# Designing a minibinder against the ribonuclease P protein

A tyrosine on a helix was the landmark of this site, set beside a stretch of β-sheet and among several arginines and lysines. It belonged to the target, the protein component of ribonuclease P from Eubacteriales.

Target sequence: MNKAYRLRKNREFQYVYRRGKSSATAHMVLIVAKRRDKGIKIGFSISKKIGCAVVRNRIKRQMREAVRVEIPRIKPGHTLIFVARAPITKMNFGGLQKDMVYLMKRTKVWMEEP

Starting binder, 83 residues: MFKIDRDNLGKSNEMLLEVEGERYVVNVIIESFIEDSDEAVLLVEIFRIEEDGEKFVTAMAFIAESAEEVERITREKLSEFLQ

Structure prediction before any mutation:
């Protein structure tokens, strides 16, 4: 995923957790908040409860790759945080991507056309 | 009632809620702490208590600094979800 899309600032994470709207599947939570600019920022949260560092890094890598191909369909001016739930460890890549798209549709930040 | 402190980072805690006549088990996971703060990011998972077990309803994440605040926010958001 291009680093221009990475959510980096603690202040921005906190804003999303405080003001964002949540939707969930069995495998993850998506929290979405509007931005003042037209940019897109995407963050990931993977609790230490889910597994060791190797497992968490694998899940983070998979989530980044799954969302990367959908970035053109994400409505500009939004910050997204994907929070992993424990059942995510049993997902394959296709299922993970399907969950992300479903959640983006439910939170009204997914566009059928780029 | 559980406590939000660094000794519980990454641990699961349960609470029971009753909302609109239904009973729920709420699993609370402390995901991380806000830098130089007593506030934490919580992952909250909600299951309805049924005769044959617990059924996943929804999950959410938010910031709180006490178990009482977690309960209050969870009640509010669960009530909204059920509408």
């Amino acid at each position: 995923m291009n680093k221009a899309y990475r959510l980096r600032k603690n202040r921005e994470f906190q804003y999303v957790y405080r003001r964002g709207k949540s939707s969930a599947t069995a495998h993850m939570v998506l929290i979405v908040a509007k931005r003042r600019d037209k940019g897109i920022k995407i963050g990931f949260s993977i609790s230490k409860k889910i597994g060791c560092a190797v497992v968490r890094n694998r899940i983070k890598r998979q989530m980044r790759e799954a969302v990367r191909v959908e970035i053109p369909r994400i409505k500009p001016g939004h910050t997204l945080i994907f929070v992993a739930r424990a059942p995510i460890t049993k997902m394959n890549f296709g299922g993970l991507q399907k969950d992300m798209v479903y959640l983006m549709k439910r939170t009204k930040v997914w566009m059928e056309e780029p | 009632m559980f406590k939000i402190d660094r000794d519980n980072l990454g641990k699961s805690n349960e609470m029971l809620l009753e909302v609109e006549g239904e009973r729920y088990v709420v699993n609370v996971i402390i995901e991380s702490f806000i830098e130089d703060s007593d506030e934490a990011v919580l992952l909250v998972e909600i299951f309805r208590i049924e005769e044959d077990g617990e059924k996943f309803v929804t999950a959410m994440a938010f910031i709180a600094e006490s178990a009482e605040e977690v309960e209050r926010i969870t009640r509010e958001k669960l009530s909204e979800f059920l509408q």

The binder's strands and loops lay against this surface. Its Val41, Ala61 and Ile63 gathered around that tyrosine, the target's Tyr17, while its Glu39 and Glu45 formed salt bridges with the target's Arg18 and Arg85, respectively.

All structures were computed, and each change in binding reflected how a prediction model rated the mutant's interface, with nothing measured. Mutations were made only in the binder, and each mutant was compared with the reference, the best design up to that point.

## 1. Phenylalanine in place of Leu43

Phenylalanine in place of Leu43 weakened predicted binding. The leucine, on the third strand, had rested against the target's Val83 and Arg85. The ring kept Val83 but traded Arg85 for Tyr17 and Ser45, and the binder's Glu31 lost its hydrogen bond to Ser45. The larger side chain may have crowded its neighbors, and the starting design remained the reference.

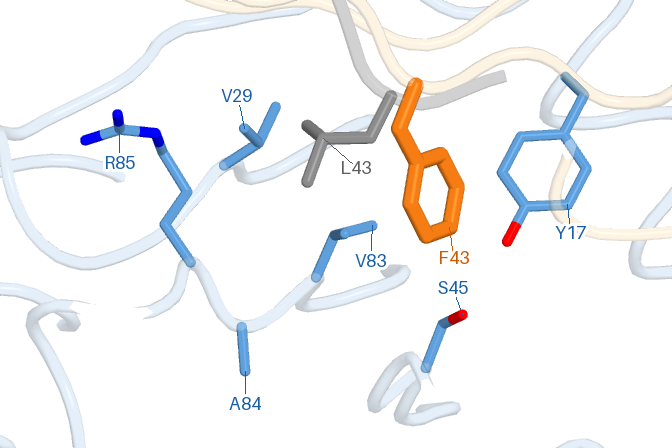
Phenylalanine in place of Leu43, with the old side chain gray, the new one orange, and the target's residues, including Tyr17, Ser45, Val83 and Arg85, blue. The close-ups each come from a single predicted structure, whose polar contacts are dashed; the text counts only contacts that most of the models share.

## 2. Threonine in place of Val41

With threonine in place of Val41, predicted binding was stronger. Both side chains lay against the target's Tyr17 from the third strand, and the binder's Ser12 now also nestled against the target's Lys49. Threonine kept valine's branched shape while adding a hydroxyl, which perhaps suited a partly exposed spot, though no new hydrogen bond appeared. This mutant became the reference.

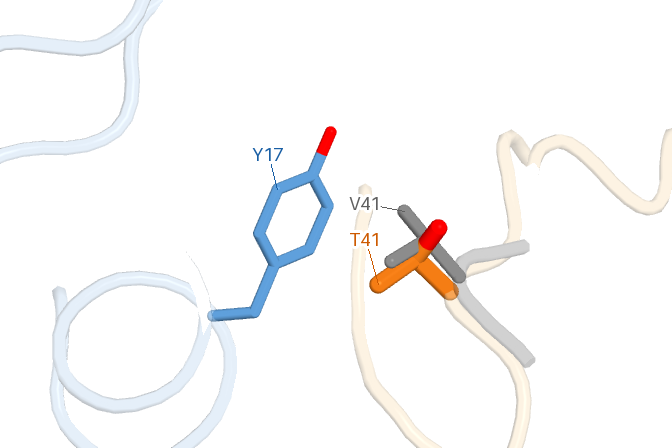
Threonine in place of Val41, beside the target's Tyr17.

## 3. Tryptophan in place of Phe62

Tryptophan in place of Phe62 made the design less likely to bind, by the model. Either ring, on the fourth strand, only grazed the target's Tyr17, so the contacts offered no explanation. Phenylalanine stayed.

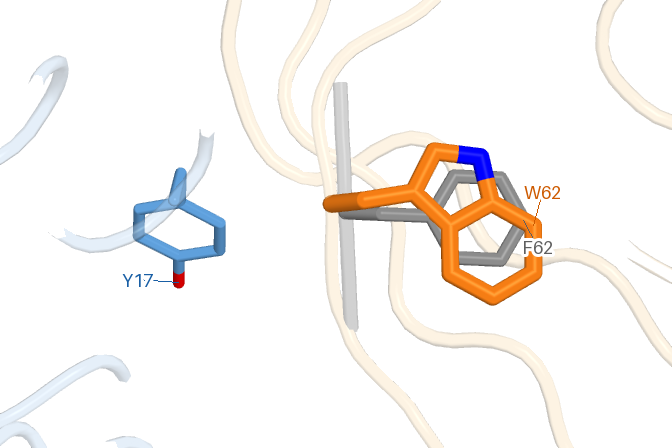
Tryptophan in place of Phe62, near the target's Tyr17.

## 4. Valine in place of Thr41, tryptophan in place of Phe47

Valine in place of Thr41, together with tryptophan in place of Phe47, left predicted binding far weaker. Position 41 still met the target's Tyr17, and position 47, on the same strand, remained marginal to its Arg85. The binder's Glu35 gained a hydrogen bond to the target's Asn10, but its Leu43 left the target's Val83 and Arg85, and its Ser12 no longer lay snugly against Lys49.

Restoring valine undid the earlier gain, and the size of the drop suggested a further cost from tryptophan. Neither mutation was kept.

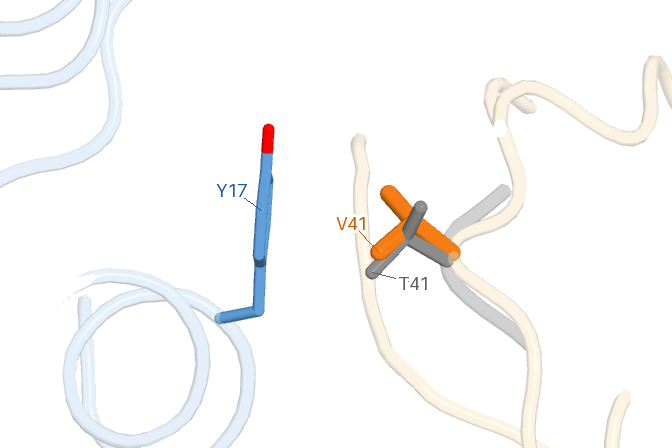
Valine in place of Thr41, beside the target's Tyr17.

## 5. Asparagine in place of Gly10, tyrosine in place of Phe62

The model judged binding more likely with asparagine in place of Gly10 and tyrosine in place of Phe62. The loop glycine had hardly reached the target's Lys49, whereas asparagine supplied a side chain that leaned on Lys48. Tyrosine, like phenylalanine, only skimmed the target's Tyr17. The new loop contact was a plausible cause, but neither mutation was tested alone. Both entered the reference.

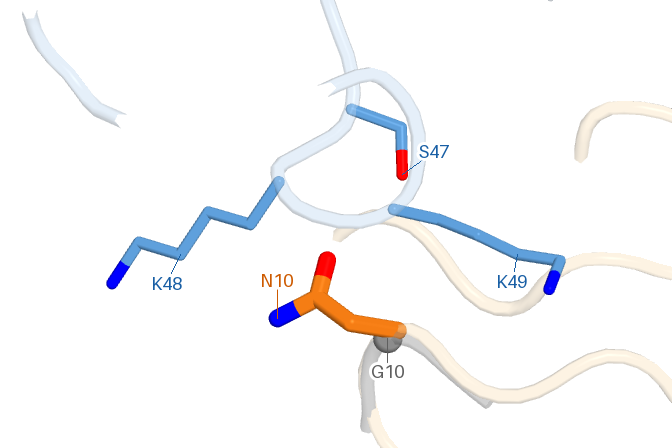
Asparagine in place of Gly10, with the target's Ser47, Lys48 and Lys49.

## 6. Lysine in place of Leu43

Lysine in place of Leu43 made predicted binding far weaker. Leucine had covered the target's Val83 and Arg85, but the model could not place this mutant reliably. A positive charge between a hydrophobic valine and an arginine was probably a poor match for both. Leucine was retained.

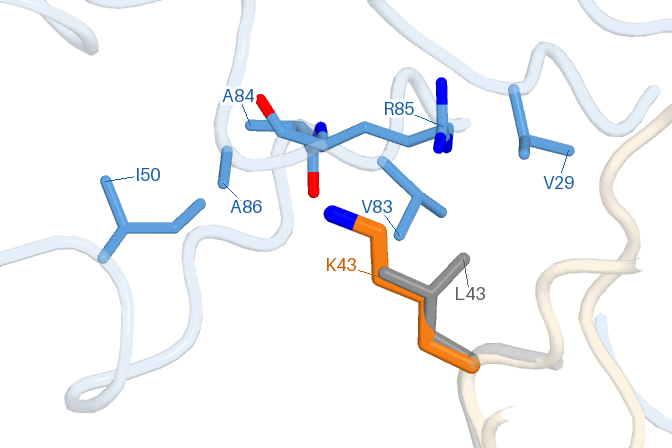
Lysine in place of Leu43, laid onto the earlier design's pose, near the target's Val29, Val83 and Arg85.

## 7. Glutamate in place of Tyr62

Predicted binding fell with glutamate in place of Tyr62. Neither residue made much contact with the target's Tyr17, although the binder's Glu31 slipped away from the target's Ser47. Since tryptophan had also fared poorly here, a medium-sized ring may have supported the binder's own fold. The reference stood.

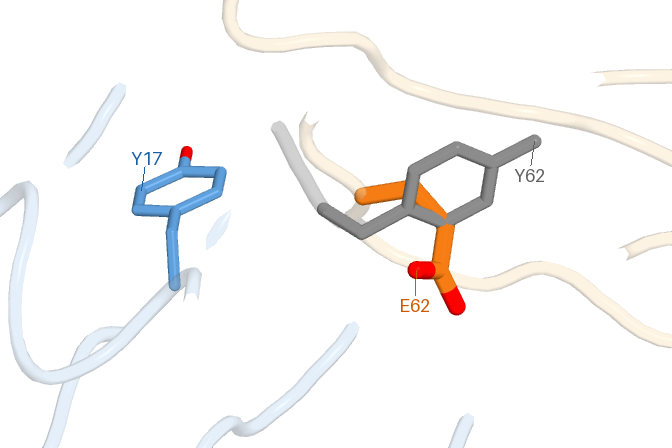
Glutamate in place of Tyr62, near the target's Tyr17.

## 8. Threonine in place of Glu45

With threonine in place of Glu45, the design was much less likely to bind, by the model. The glutamate, on the third strand, had lain along the target's Arg85 and formed a salt bridge with it. Short, neutral threonine scarcely reached the arginine. The binder's Ser12 also lost its hydrogen bond to the target's Lys49, and its Leu43 lost contact with Val83. The charge pair apparently helped seat the wider interface, and glutamate stayed.

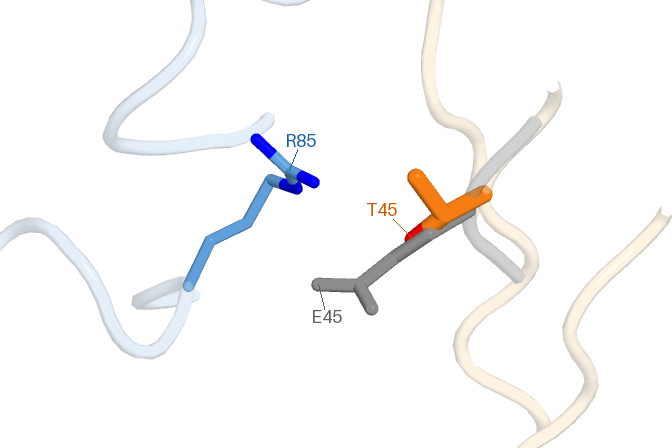
Threonine in place of Glu45, with the target's Arg85.

## 9. Aspartate in place of Glu39, isoleucine in place of Thr58

Aspartate in place of Glu39, combined with isoleucine in place of Thr58, sharply weakened predicted binding. The loop glutamate had paired with the target's Arg18, while the threonine, on the fourth strand, had just brushed its Ala24. No dependable arrangement of the complex emerged. Aspartate might have been too short for the salt bridge, or isoleucine too bulky for its position. The pair was discarded.

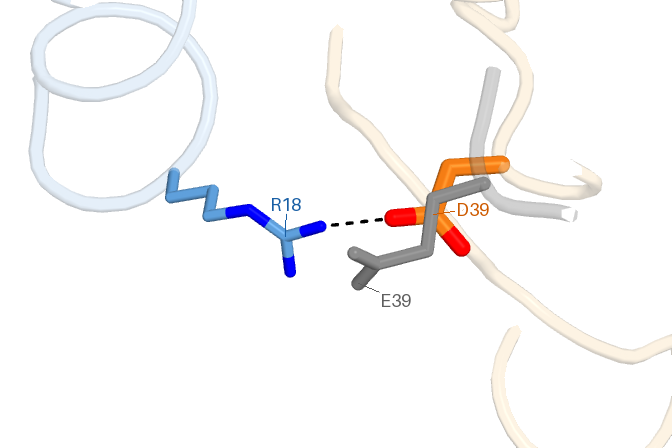
Aspartate in place of Glu39, with the target's Arg18.

## 10. Asparagine in place of Ser12

Asparagine in place of Ser12 strengthened predicted binding. This loop position kept its hydrogen bond to the target's Lys49 but lost its close packing there. The binder's Glu31 and Leu43 also gave up packing against the target's Ser47 and Val83, respectively. The amide may have offered lysine a better placed acceptor, although the contacts did not clearly explain the gain. The mutant became the reference.

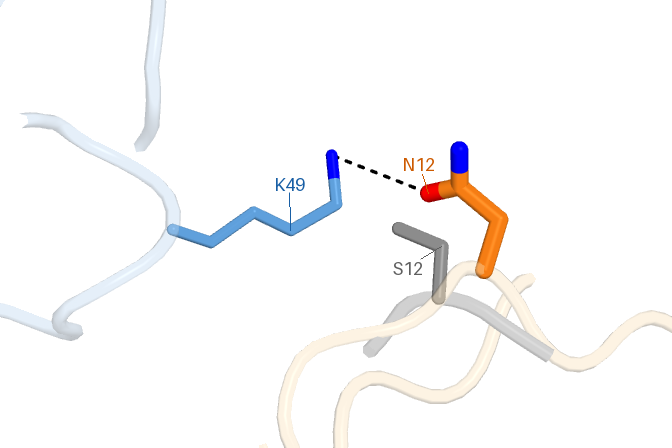
Asparagine in place of Ser12, with the target's Lys49.

## 11. Lysine in place of Glu31

By the model, lysine in place of Glu31 made binding less likely. In the reference, this second-strand glutamate accepted hydrogen bonds from the target's Tyr17 and Ser45. Lysine bonded to Ser45 and touched Ser47 but lost Tyr17. The binder's Leu43 regained the target's Val83, while its Ile63 left Gln14. Positive charge was presumably unwelcome on so basic a surface, and the mutation was dropped.

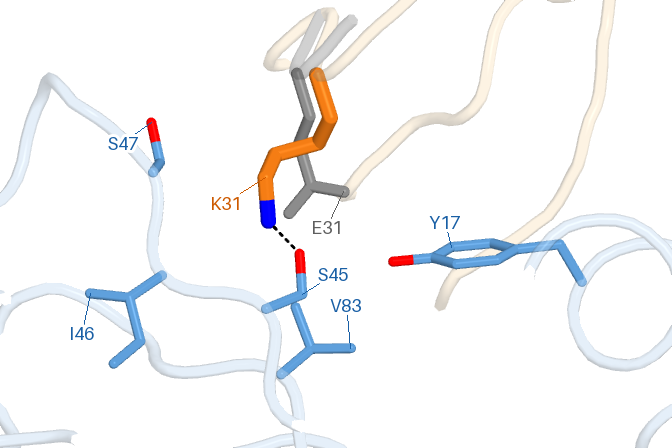
Lysine in place of Glu31, with the target's Tyr17, Ser45 and Ser47.

## 12. Methionine in place of Ile34, lysine in place of Glu39

Predicted binding was weaker with methionine in place of Ile34 and lysine in place of Glu39, both in loops. Methionine preserved the contact with the target's Gln14, and the binder's Leu43 again reached Val83. Lysine, however, found no lasting partner where glutamate had paired with the target's Arg18. Charge reversal was the likelier cause, though it was not isolated. The reference was unchanged.

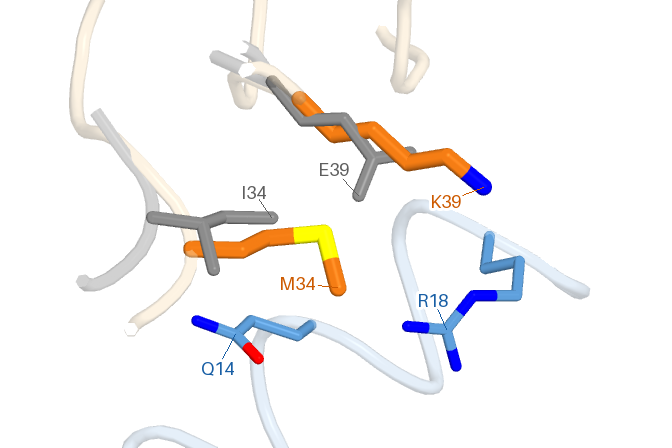
Methionine in place of Ile34 and lysine in place of Glu39, with the target's Gln14 and Arg18.

## 13. Arginine in place of Lys11

Arginine in place of Lys11 left predicted binding about the same. Both loop residues carried a positive charge and stayed at the fringe of the target's Lys49, so little changed at the interface. Lysine was kept.

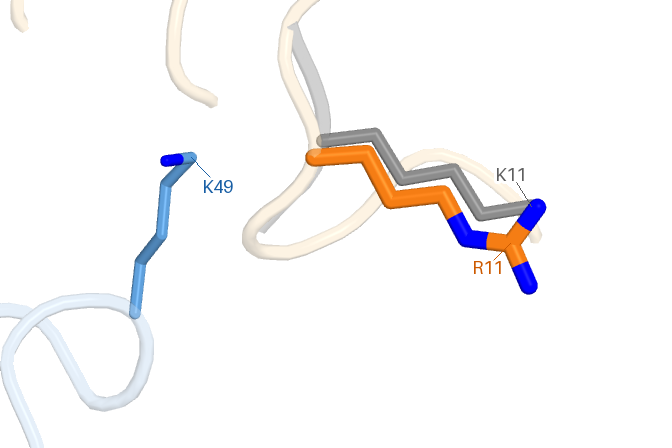
Arginine in place of Lys11, near the target's Lys49.

## 14. Isoleucine in place of Leu43

Isoleucine in place of Leu43 lowered the modelled likelihood of binding. The side chain's contact moved from the target's Arg85 to Val83, with the binder's Ala59 now meeting Arg85. The binder's Asn10 lost the hydrogen bond it made to the target's Ser47 in the reference and settled against Lys48 and Lys49. With phenylalanine and lysine also disfavored, this position seemed to need leucine's shape as well as its hydrophobicity. Leucine stayed.

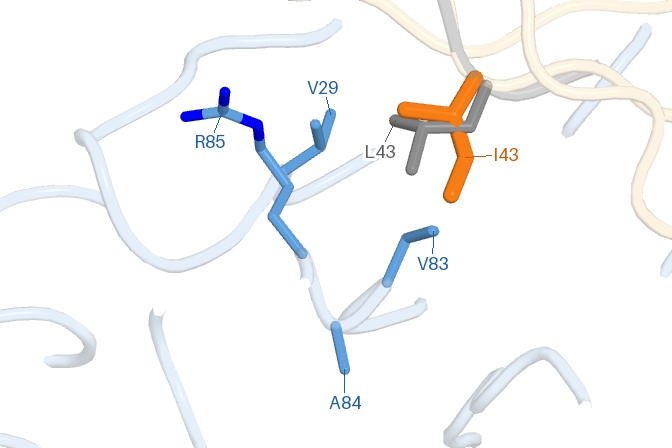
Isoleucine in place of Leu43, with the target's Val83 and Arg85.

## 15. Serine in place of Asn10, serine in place of Tyr62

Serine in place of both Asn10 and Tyr62 gave weaker predicted binding. Position 10 lost its hydrogen bond to the target's Ser47 and only skirted Lys48 and Lys49, while position 62 remained peripheral to Tyr17. New hydrogen bonds from the binder's Ala61 backbone to the target's Ser22, and from its Lys77 to that serine's backbone, did not compensate, nor did renewed contact between its Leu43 and the target's Val83. Either shortened side chain could have been responsible, and neither was adopted.

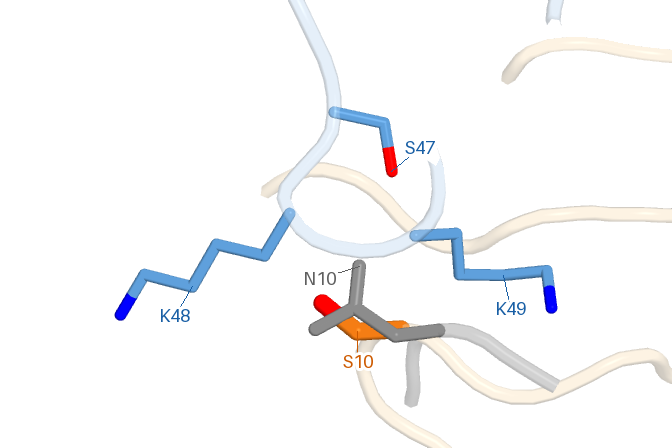
Serine in place of Asn10, with the target's Ser47, Lys48 and Lys49.

## 16. Leucine in place of Glu31

With leucine in place of Glu31, the design was about as likely to bind, by the model. The hydrogen bonds to the target's Tyr17 and Ser45 vanished, but leucine rested on Ser47, and the binder's Leu43 recovered the target's Val83. Packing apparently made up for the polar contacts, which suggested that lysine's earlier penalty had come from its charge. Glutamate remained in the reference.

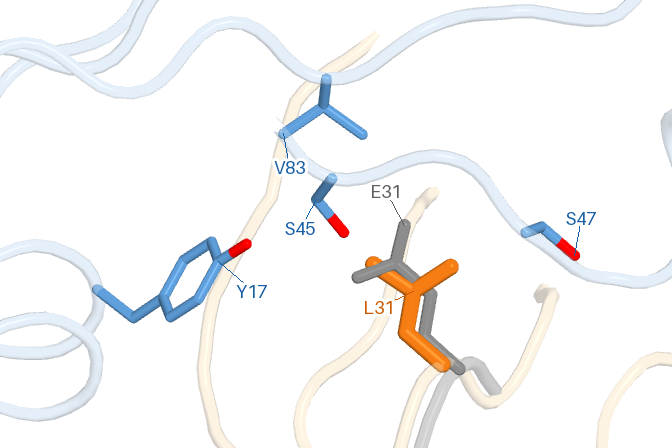
Leucine in place of Glu31, with the target's Tyr17, Ser45 and Ser47.

## 17. Tyrosine in place of Asn12

Tyrosine in place of Asn12 weakened predicted binding. The ring lay against the target's Lys49 without the hydrogen bond that asparagine and serine had each made. The binder's Ile29 also lost contact with Lys49, although its Leu43 gained Val83. A compact polar residue seemed to suit this lysine better, and asparagine stayed.

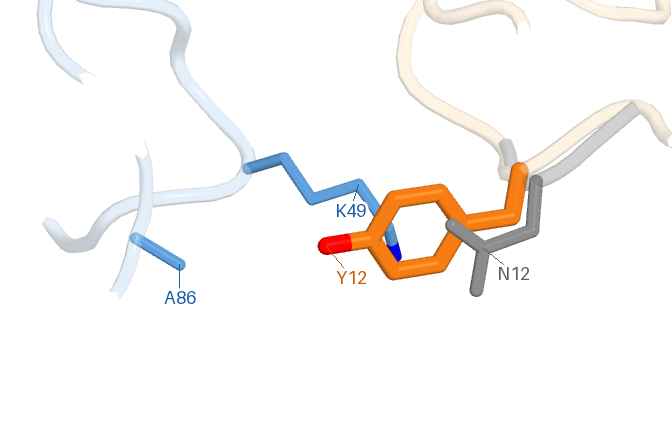
Tyrosine in place of Asn12, with the target's Lys49 and Ala86.

## 18. Tyrosine in place of Leu42, valine in place of Thr58

Binding was far less likely, by the model, with tyrosine in place of Leu42 and valine in place of Thr58. These strand residues had made only glancing contact with the target's Tyr17 and Ala24, respectively, yet the mutant could not be positioned with confidence. A disturbance of the binder's own sheet was possible. Both mutants lacking Thr58 had fared very poorly, but each carried another mutation. The reference stood.

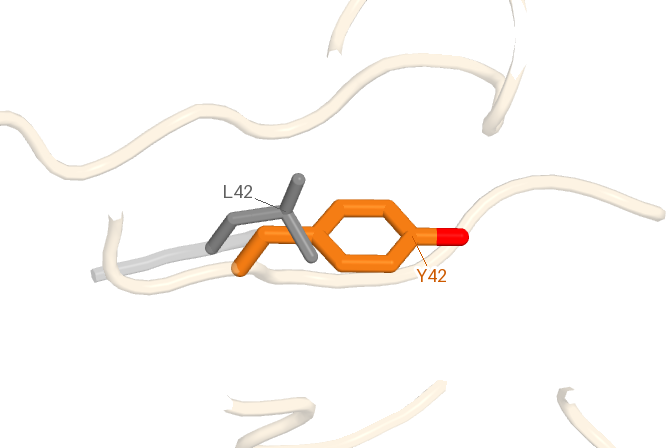
Tyrosine in place of Leu42, laid onto the earlier design's pose, with no target residue close enough to be drawn.

## What the predictions favored

The best design was mutant 10, which carried Asn10, Asn12, Thr41 and Tyr62. Its interface was modelled with confidence, and its predicted binding was far stronger than that of the starting design.

Final binder: MFKIDRDNLNKNNEMLLEVEGERYVVNVIIESFIEDSDEATLLVEIFRIEEDGEKFVTAMAYIAESAEEVERITREKLSEFLQ

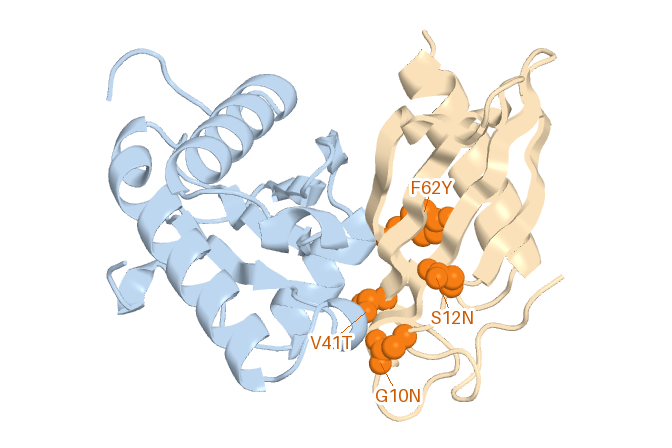
The whole final complex, with the target pale blue, the binder pale orange, and side chains that differ from the start as orange spheres.

The predictions favored acidic residues opposite the target's arginines, most clearly the binder's Glu45 at Arg85 and, on less direct evidence, its Glu39 at Arg18. The target's Arg85 was also flanked by the binder's Phe56, which was never varied, and Leu43, which outperformed every replacement tried.

Around the target's Tyr17, the model preferred threonine to valine at binder position 41, alongside the untested Ala61 and Ile63. Position 31 accepted either glutamate or leucine. At the target's Ser47 and Lys49, the predictions favored compact hydrogen-bonding side chains, with asparagine at binder position 12 and probably at position 10.

They argued against lysine at binder positions 31 and 43, and probably 39, against a short neutral residue at 45, and against a bulky ring at 12 or 43. Even positions with little target contact called for care: tryptophan and glutamate were disfavored at 62, and Thr58 was safest left in place.